The target is the replication termination protein of Bacillus vallismortis: MKEEKRSSTGFLVKQRAFLKLYMITMTEQERLYGLKLLEVLRSEFKEIGFKPNHTEVYRSLHELLDDGILKQIKVKKEGAKLQEVVLYQFKDYEAAKLYKKQLKVELDRCKKLIEKALSDNF

The starting design is a 70-residue, three-helix minibinder: QGPNPLAREMLQYFADKIENGEASEDDVEDLAEFVKYLASSDDPGERAAYREARKYLRQLKKQFAEKQNQ

Modelled complex:
């Protein structure tokens, strides 16, 4: 198991933490398959110009697997020329819930910082 | 000791771009960053993906450069 420190004490939330939030939510909704997160997020954030970074998507998923929060299930898709699709499920849902709770605190702080800057200077 | 499943799927994204002729500057930059990440990894599954990722990066760069000449 890889030992990693979360980078949650900076000025703003890191892209990986933001992506992990969406990955956990999509897993709760049973819709986290392979790299569909990248396409979904690019579509949802198109109007505000956020394009998730491919490497950060990889790192985010890899960290959730290494931390024991998610697990991979390989599924063969009929009619897809026997290509395997990776499905993600919870290995430790309580850890996932804790992650979201902790991140919400940081997101609320970031929101306040951004709102203050906009109010004070514009 | 092949690429781990997640790395293989991430590389498949670029393989599909190459096959469909859809290389963009963002795709080249994204894959270049991923190659750099894999090059510094001590994870065997990630190191196994490094050689294939470099191959795709060369192919994407070539395809994008050809589009710019059209």
């Amino acid at each position: 198991m890889k030992e990693e420190k979360r980078s949650s004490t900076g000025f703003l939330v890191k892209q990986r933490a933001f992506l992990k939030l969406y990955m956990i939510t999509m897993t709760e909704q049973e819709r986290l398959y392979g790299l569909k997160l990248l396409e979904v997020l690019r579509s949802e954030f198109k109007e505000i110009g956020f394009k998730p970074n491919h490497t950060e998507v990889y790192r985010s998923l890899h960290e959730l697997l290494d931390d024991g929060i998610l697990k991979q299930i390989k599924v063969k898709k009929e009619g897809a020329k026997l290509q395997e699709v990776v499905l993600y499920q919870f290995k430790d849902y309580e850890a996932a819930k804790l992650y979201k709770k902790q991140l919400k605190v940081e997101l609320d702080r970031c929101k306040k910082l951004i709102e203050k800057a906009l109010s004070d200077n514009f | 000791q092949g690429p781990n499943p997640l790395a293989r799927e991430m590389l498949q994204y670029f393989a599909d771009k190459i096959e469909n002729g859809e290389a963009s500057e963002d795709d080249v930059e994204d894959l270049a960053e991923f190659v750099k990440y894999l090059a510094s990894s001590d994870d065997p599954g990630e190191r196994a993906a490094y050689r294939e990722a470099r191959k795709y990066l060369r192919q994407l760069k070539k395809q994008f450069a050809e589009k710019q000449n059209q």

The site centres on a target helix bearing His54, Thr55, Tyr58, Arg59, Leu61 and His62, flanked by Leu35 and Lys74. Below, mutated residues are always the binder's, and the residues they touch are the target's. Every structure and change in binding is predicted, not measured.

Q: Candidate p.Pro5Glu/p.Tyr13Ile/p.Lys17Ile/p.Ile18Leu alters binder helix 1. Pro5 rests on Lys74 and Tyr13 on Leu35 and His54; the other two lack steady contacts. Does its predicted binding retain, exceed or fall short of the starting level?

A: It exceeds it, becoming the running best. Glu5 and Ile13 keep the same partners, and binder Leu6 and Glu9 gain contacts with Leu35. An acid may suit Lys74, and the smaller isoleucine may let the helix settle, though neither mutation is isolated.

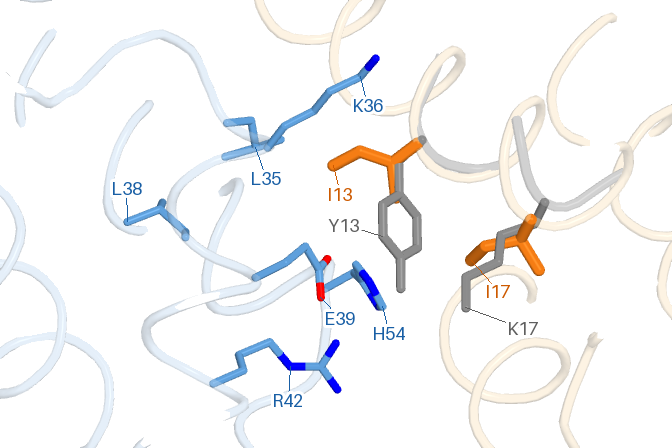
Mutations p.Tyr13Ile/p.Lys17Ile appear with old side chains gray, new ones orange, and target residues including Leu35 and His54 blue. The close-ups each come from a single predicted structure, whose polar contacts are dashed; the text follows the consensus of the predictions, so the two can differ.

Q: Binder Glu5 touches Lys74, Leu6 nestles among Leu35, Tyr58, Leu61 and His62, and Glu33 in helix 2 meets Thr55. Does p.Glu5Leu/p.Leu6Phe/p.Glu33Asn leave predicted affinity intact?

A: No, it drops. The binder shifts: Leu5 moves to His62, Phe6 trades Leu35 and Leu61 for Arg59, and Asn33 only grazes the target. Phenylalanine may be too bulky for leucine's niche.

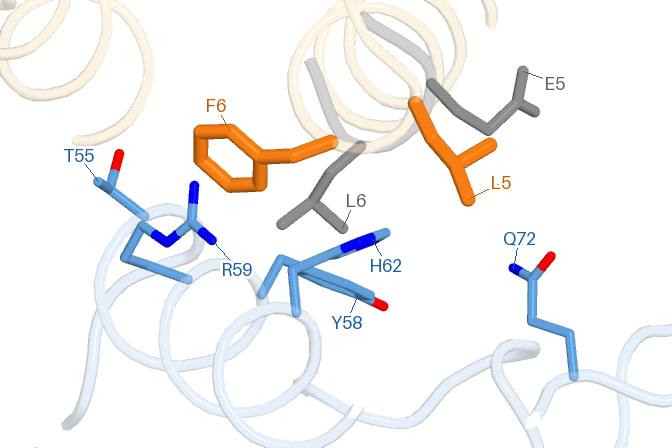
Mutations p.Leu6Phe/p.Glu5Leu appear near target Tyr58, Arg59 and His62, with the old binder overlaid on the new pose.

Q: Binder Tyr37 in helix 2 lies against Tyr58 and Arg59, Phe14 brushes His54, and Gly2 and Tyr50 have no steady partners. Is p.Gly2Glu/p.Phe14Tyr/p.Tyr37Leu/p.Tyr50Leu predicted to strengthen or weaken binding?

A: Neither; predicted binding stays about the same, and the running best stands. Leu37 keeps both partners, suggesting the ring is dispensable. Elsewhere, a salt bridge to target Arg59 appears while another to Lys51 disappears.

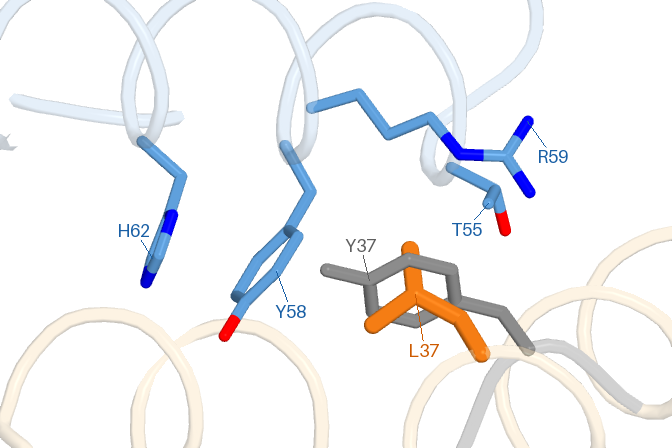
Mutation p.Tyr37Leu is shown beside target Tyr58 and Arg59.

Q: In p.Gly2Glu/p.Glu5Pro/p.Lys62Ala, only the outgoing Glu5 has a steady partner, Lys74. Does modelled binding match, exceed or fall short of the running best?

A: It falls short. Pro5 merely skims Gln72 and Lys74, and binder Glu46 loses its hydrogen bond to His62. This fits a preference for glutamate beside Lys74, without proving it.

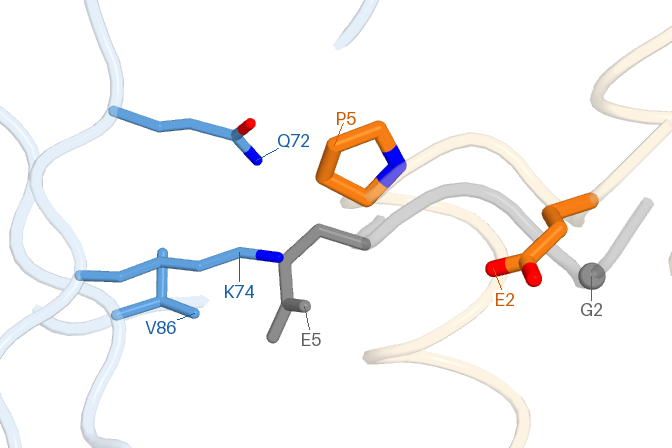
Mutations p.Glu5Pro/p.Gly2Glu appear with target Gln72, Lys74 and Val86.

Q: Binder Glu33 leans on Thr55, while Lys67 and Asn69 in helix 3 make no lasting contact. Does p.Glu33Gln/p.Lys67Leu/p.Asn69Ala leave computed affinity unchanged?

A: No, it increases slightly, and this becomes the running best. Gln33 keeps Thr55 and hydrogen-bonds to Asn53 and Glu56. A neutral amide plausibly suits the acidic Glu56 better than another acid does.

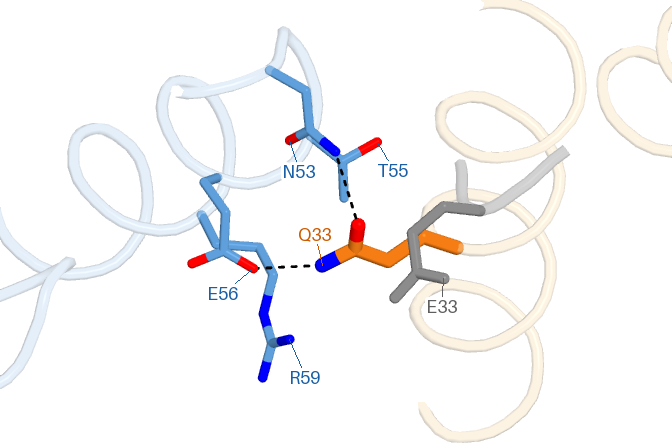
Mutation p.Glu33Gln is shown among target Asn53, Thr55, Glu56 and Arg59.

Q: Binder Leu6 fills its niche beside Leu35, Ala7 grazes Tyr58, and Gln33 bonds to Asn53 and Glu56. Is p.Leu6Met/p.Ala7Leu/p.Gln33Tyr predicted to strengthen or weaken binding?

A: It is predicted to weaken it greatly. Met6 exchanges Leu35 for Leu65, Leu7 gains nothing, and Tyr33 bonds to Glu56 and Arg59 but loses Asn53. The new contacts apparently cannot replace the original fit.

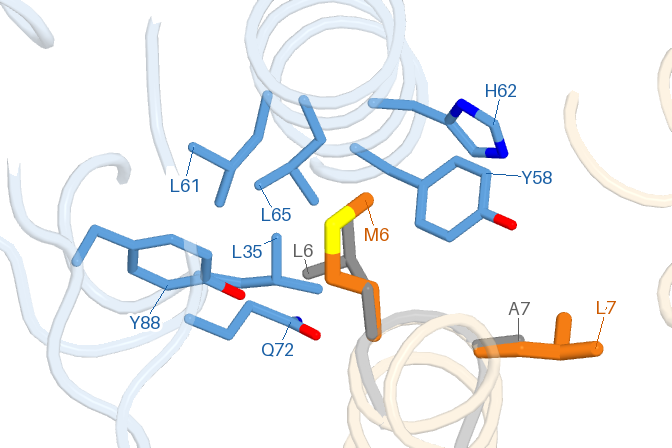
Mutations p.Leu6Met/p.Ala7Leu appear with target Leu35, Tyr58 and Leu65.

Q: Binder Met10 touches Leu35, His54, Thr55 and Tyr58. Asp30 hydrogen-bonds to the backbone and side chains of His54 and Thr55, and loop residue Asp43 to His62. Does p.Met10His/p.Asp30Asn/p.Asp43His retain, exceed or fall short of the running best's predicted binding?

A: It falls short. In a shifted pose, His10 loses Leu35 and Thr55, Asn30 loses Thr55, and His43 touches His62 without bonding. Aspartate probably caps the start of the target helix better, since both its carboxylate oxygens accept hydrogen bonds.

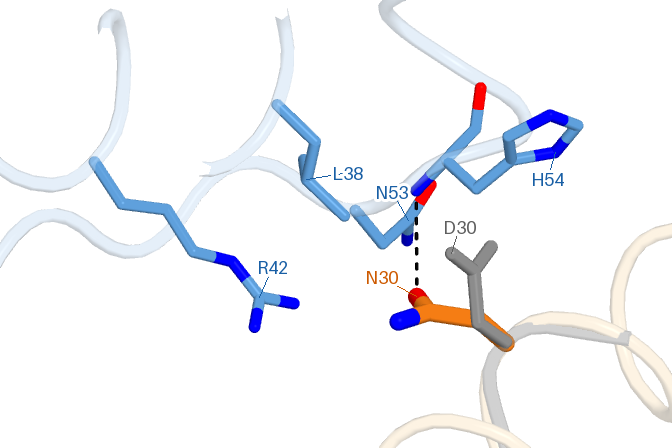
Mutation p.Asp30Asn appears near target Asn53 and His54, with the old binder overlaid on the new pose.

Q: Binder Asn4, in the opening loop, brushes Tyr58; Tyr37 lies against Tyr58 and Arg59 and hydrogen-bonds to His62. Does p.Asn4Ser/p.Tyr37Leu leave predicted affinity unchanged?

A: No, it increases, giving a new running best. Ser4 has no steady partner, and Leu37 keeps the packing without the hydrogen bond. These contacts do not explain the gain, and p.Tyr37Leu in different company made no net difference.

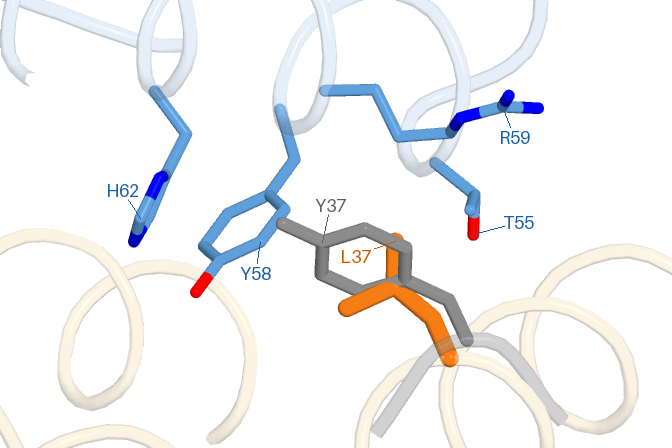
Mutation p.Tyr37Leu is drawn with target Tyr58, Arg59 and His62.

Q: Binder Leu6 and Ile13 both touch Leu35, Ala7 skims Tyr58, and Glu46 in helix 3 hydrogen-bonds to Tyr58 and His62. Is p.Leu6Asp/p.Ala7Gln/p.Ile13Tyr/p.Glu46Pro predicted to strengthen or weaken binding?

A: It is predicted to weaken it severely. No reliable pose emerges, so new contacts are unknown. A charge in a nonpolar niche and a proline in a helix are both plausible liabilities.

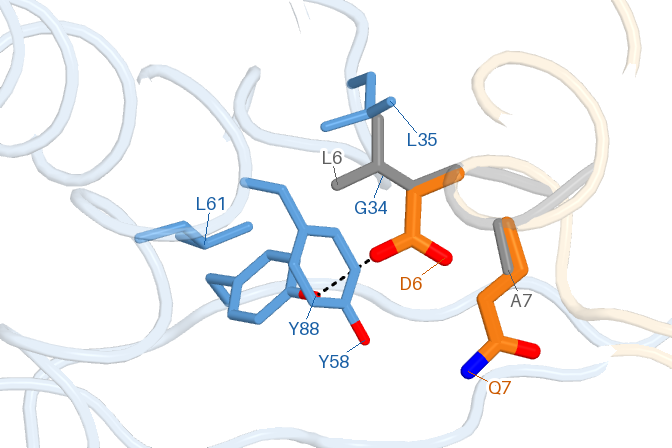
Mutations p.Leu6Asp/p.Ala7Gln appear with target Leu35, Tyr58 and Leu61, the old binder overlaid on the new pose.

Q: Binder Ile13 covers Leu35 and His54, while Gln33 bonds to Asn53, Asp43 to His62, and Glu46 to Tyr58 and His62. Does p.Ile13Tyr/p.Gln33Glu/p.Asp43Lys/p.Glu46Asp retain, exceed or fall short of the running best's modelled binding?

A: It falls far short. Glu33 and Lys43 form salt bridges with Arg59 and Asp66 respectively, but Tyr13 loses Leu35, the bonds to His62 vanish, and Glu33 sits near the like-charged Glu56. These costs seem to outweigh the bridges.

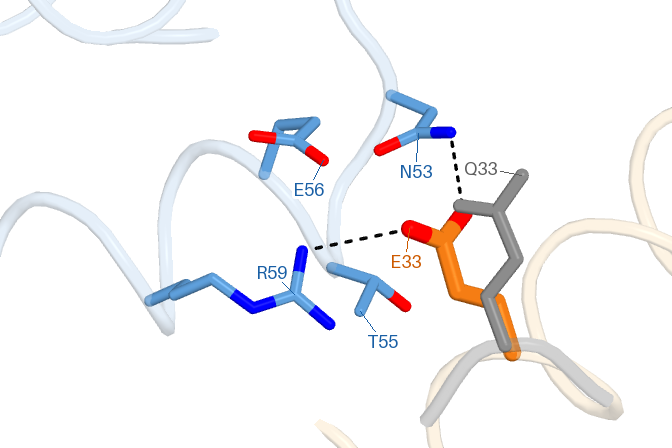
Mutation p.Gln33Glu is shown with target Glu56 and Arg59.

Q: Binder Leu6 touches Leu35, Glu9 rests on Gly34 and bonds to Leu35's backbone, and Asp43 and Glu46 hold His62. Does p.Leu6Met/p.Glu9Phe/p.Asp43Arg/p.Glu46Arg leave expected affinity intact?

A: No, it drops sharply. The binder docks differently, with Phe9 taking over much of Leu6's niche and Met6 lying on Arg59 and His62. Arg43 nears the positive Arg59, and Arg46 has no steady partner. Losing the acids probably removes bonds that orient the binder.

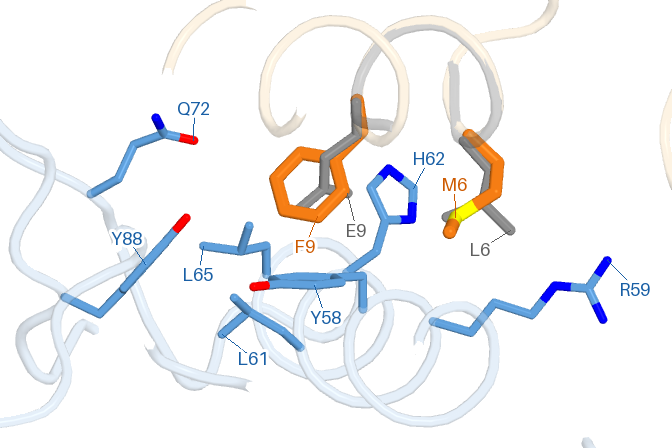
Mutations p.Glu9Phe/p.Leu6Met appear near target Tyr58, Leu61 and His62, with the old binder overlaid on the new pose.

Q: Binder Phe14 grazes His54, Gln33 bonds to Asn53, and Glu46 both bonds to and lies against Tyr58 and His62. Is p.Phe14Tyr/p.Gln33Glu/p.Glu46Asp predicted to strengthen or weaken binding?

A: It is predicted to weaken it. Tyr14 remains peripheral, the shorter Asp46 keeps the bonds but loses the packing, and Glu33 again pairs with Arg59 beside Glu56. Lost packing, repulsion or both may be responsible.

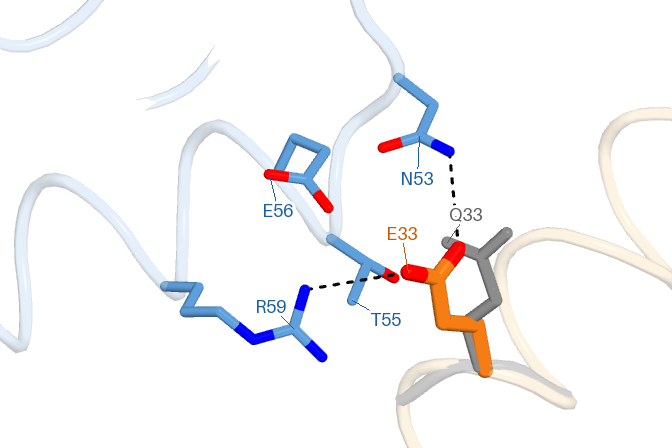
Mutation p.Gln33Glu is drawn among target Asn53, Glu56 and Arg59.

Q: Binder Glu9 bonds to Leu35's backbone, Phe14 brushes His54, Phe34 presses on Tyr58, and Asp43 bonds to His62. Does p.Glu9Tyr/p.Phe14His/p.Phe34His/p.Asp43Tyr retain, exceed or fall short of the running best's computed binding?

A: It falls far short, with no trustworthy pose to inspect. The acids' hydrogen bonds may be missed, and polar histidines may disturb the binder's own packing.

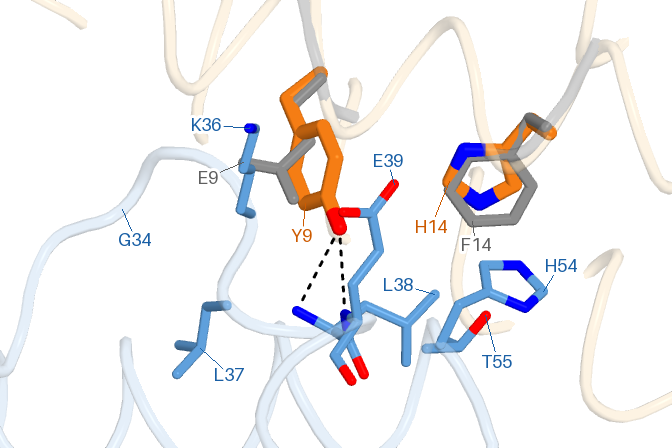
Mutations p.Glu9Tyr/p.Phe14His appear with target Gly34 and His54, the old binder overlaid on the new pose.

Q: Binder Glu9 hydrogen-bonds to Leu35, Gln33 to Asn53, Asp43 to His62, and Glu46 to Tyr58 and His62. Does p.Glu9Val/p.Gln33Ser/p.Asp43Leu/p.Glu46Leu leave predicted affinity intact?

A: No, it drops steeply, and the binder's placement is uncertain. Valine and leucine side chains cannot hydrogen-bond, and serine has little reach, so the polar anchors are probably lost.

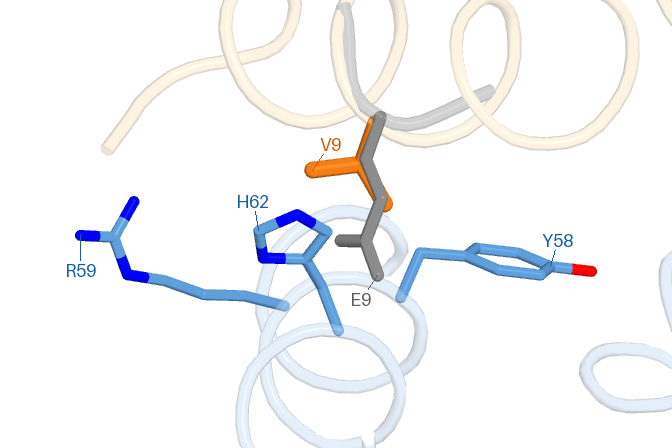
Mutation p.Glu9Val appears with target Tyr58, Arg59 and His62, the old binder overlaid on the new pose.

The overall best combines p.Pro5Glu/p.Tyr13Ile/p.Lys17Ile/p.Ile18Leu, p.Glu33Gln/p.Lys67Leu/p.Asn69Ala and p.Asn4Ser/p.Tyr37Leu. Its interface is confidently modelled, and it is predicted to bind far better than the start: QGPSELAREMLQIFADILENGEASEDDVEDLAQFVKLLASSDDPGERAAYREARKYLRQLKKQFAELQAQ

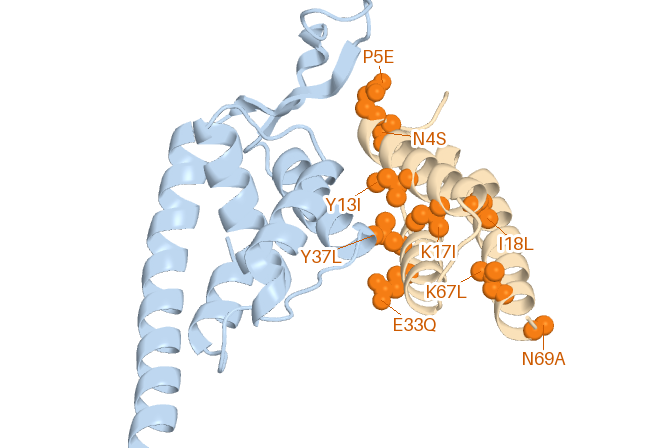
The final complex shows the target pale blue, the binder pale orange, and side chains changed from the start as orange spheres.

What does this target want? The predictions favor a nonpolar centre: binder Leu6, Met10 and Ile13 around target Leu35, with binder Phe34 and Leu37 against target Tyr58. Around it they favor well-placed polar groups: binder Glu5 pairing with Lys74, Glu9 bonding to Leu35's backbone, Asp30 holding His54 and Thr55, a neutral Gln33 beside Asn53, and Asp43 and the longer Glu46 at His62.

They disfavor candidates that replace Leu6, return tyrosine to position 13 or an acid to 33, or strip away the acidic anchors, even when new salt bridges form. Because the mutations come in groups, each single-position preference remains an inference.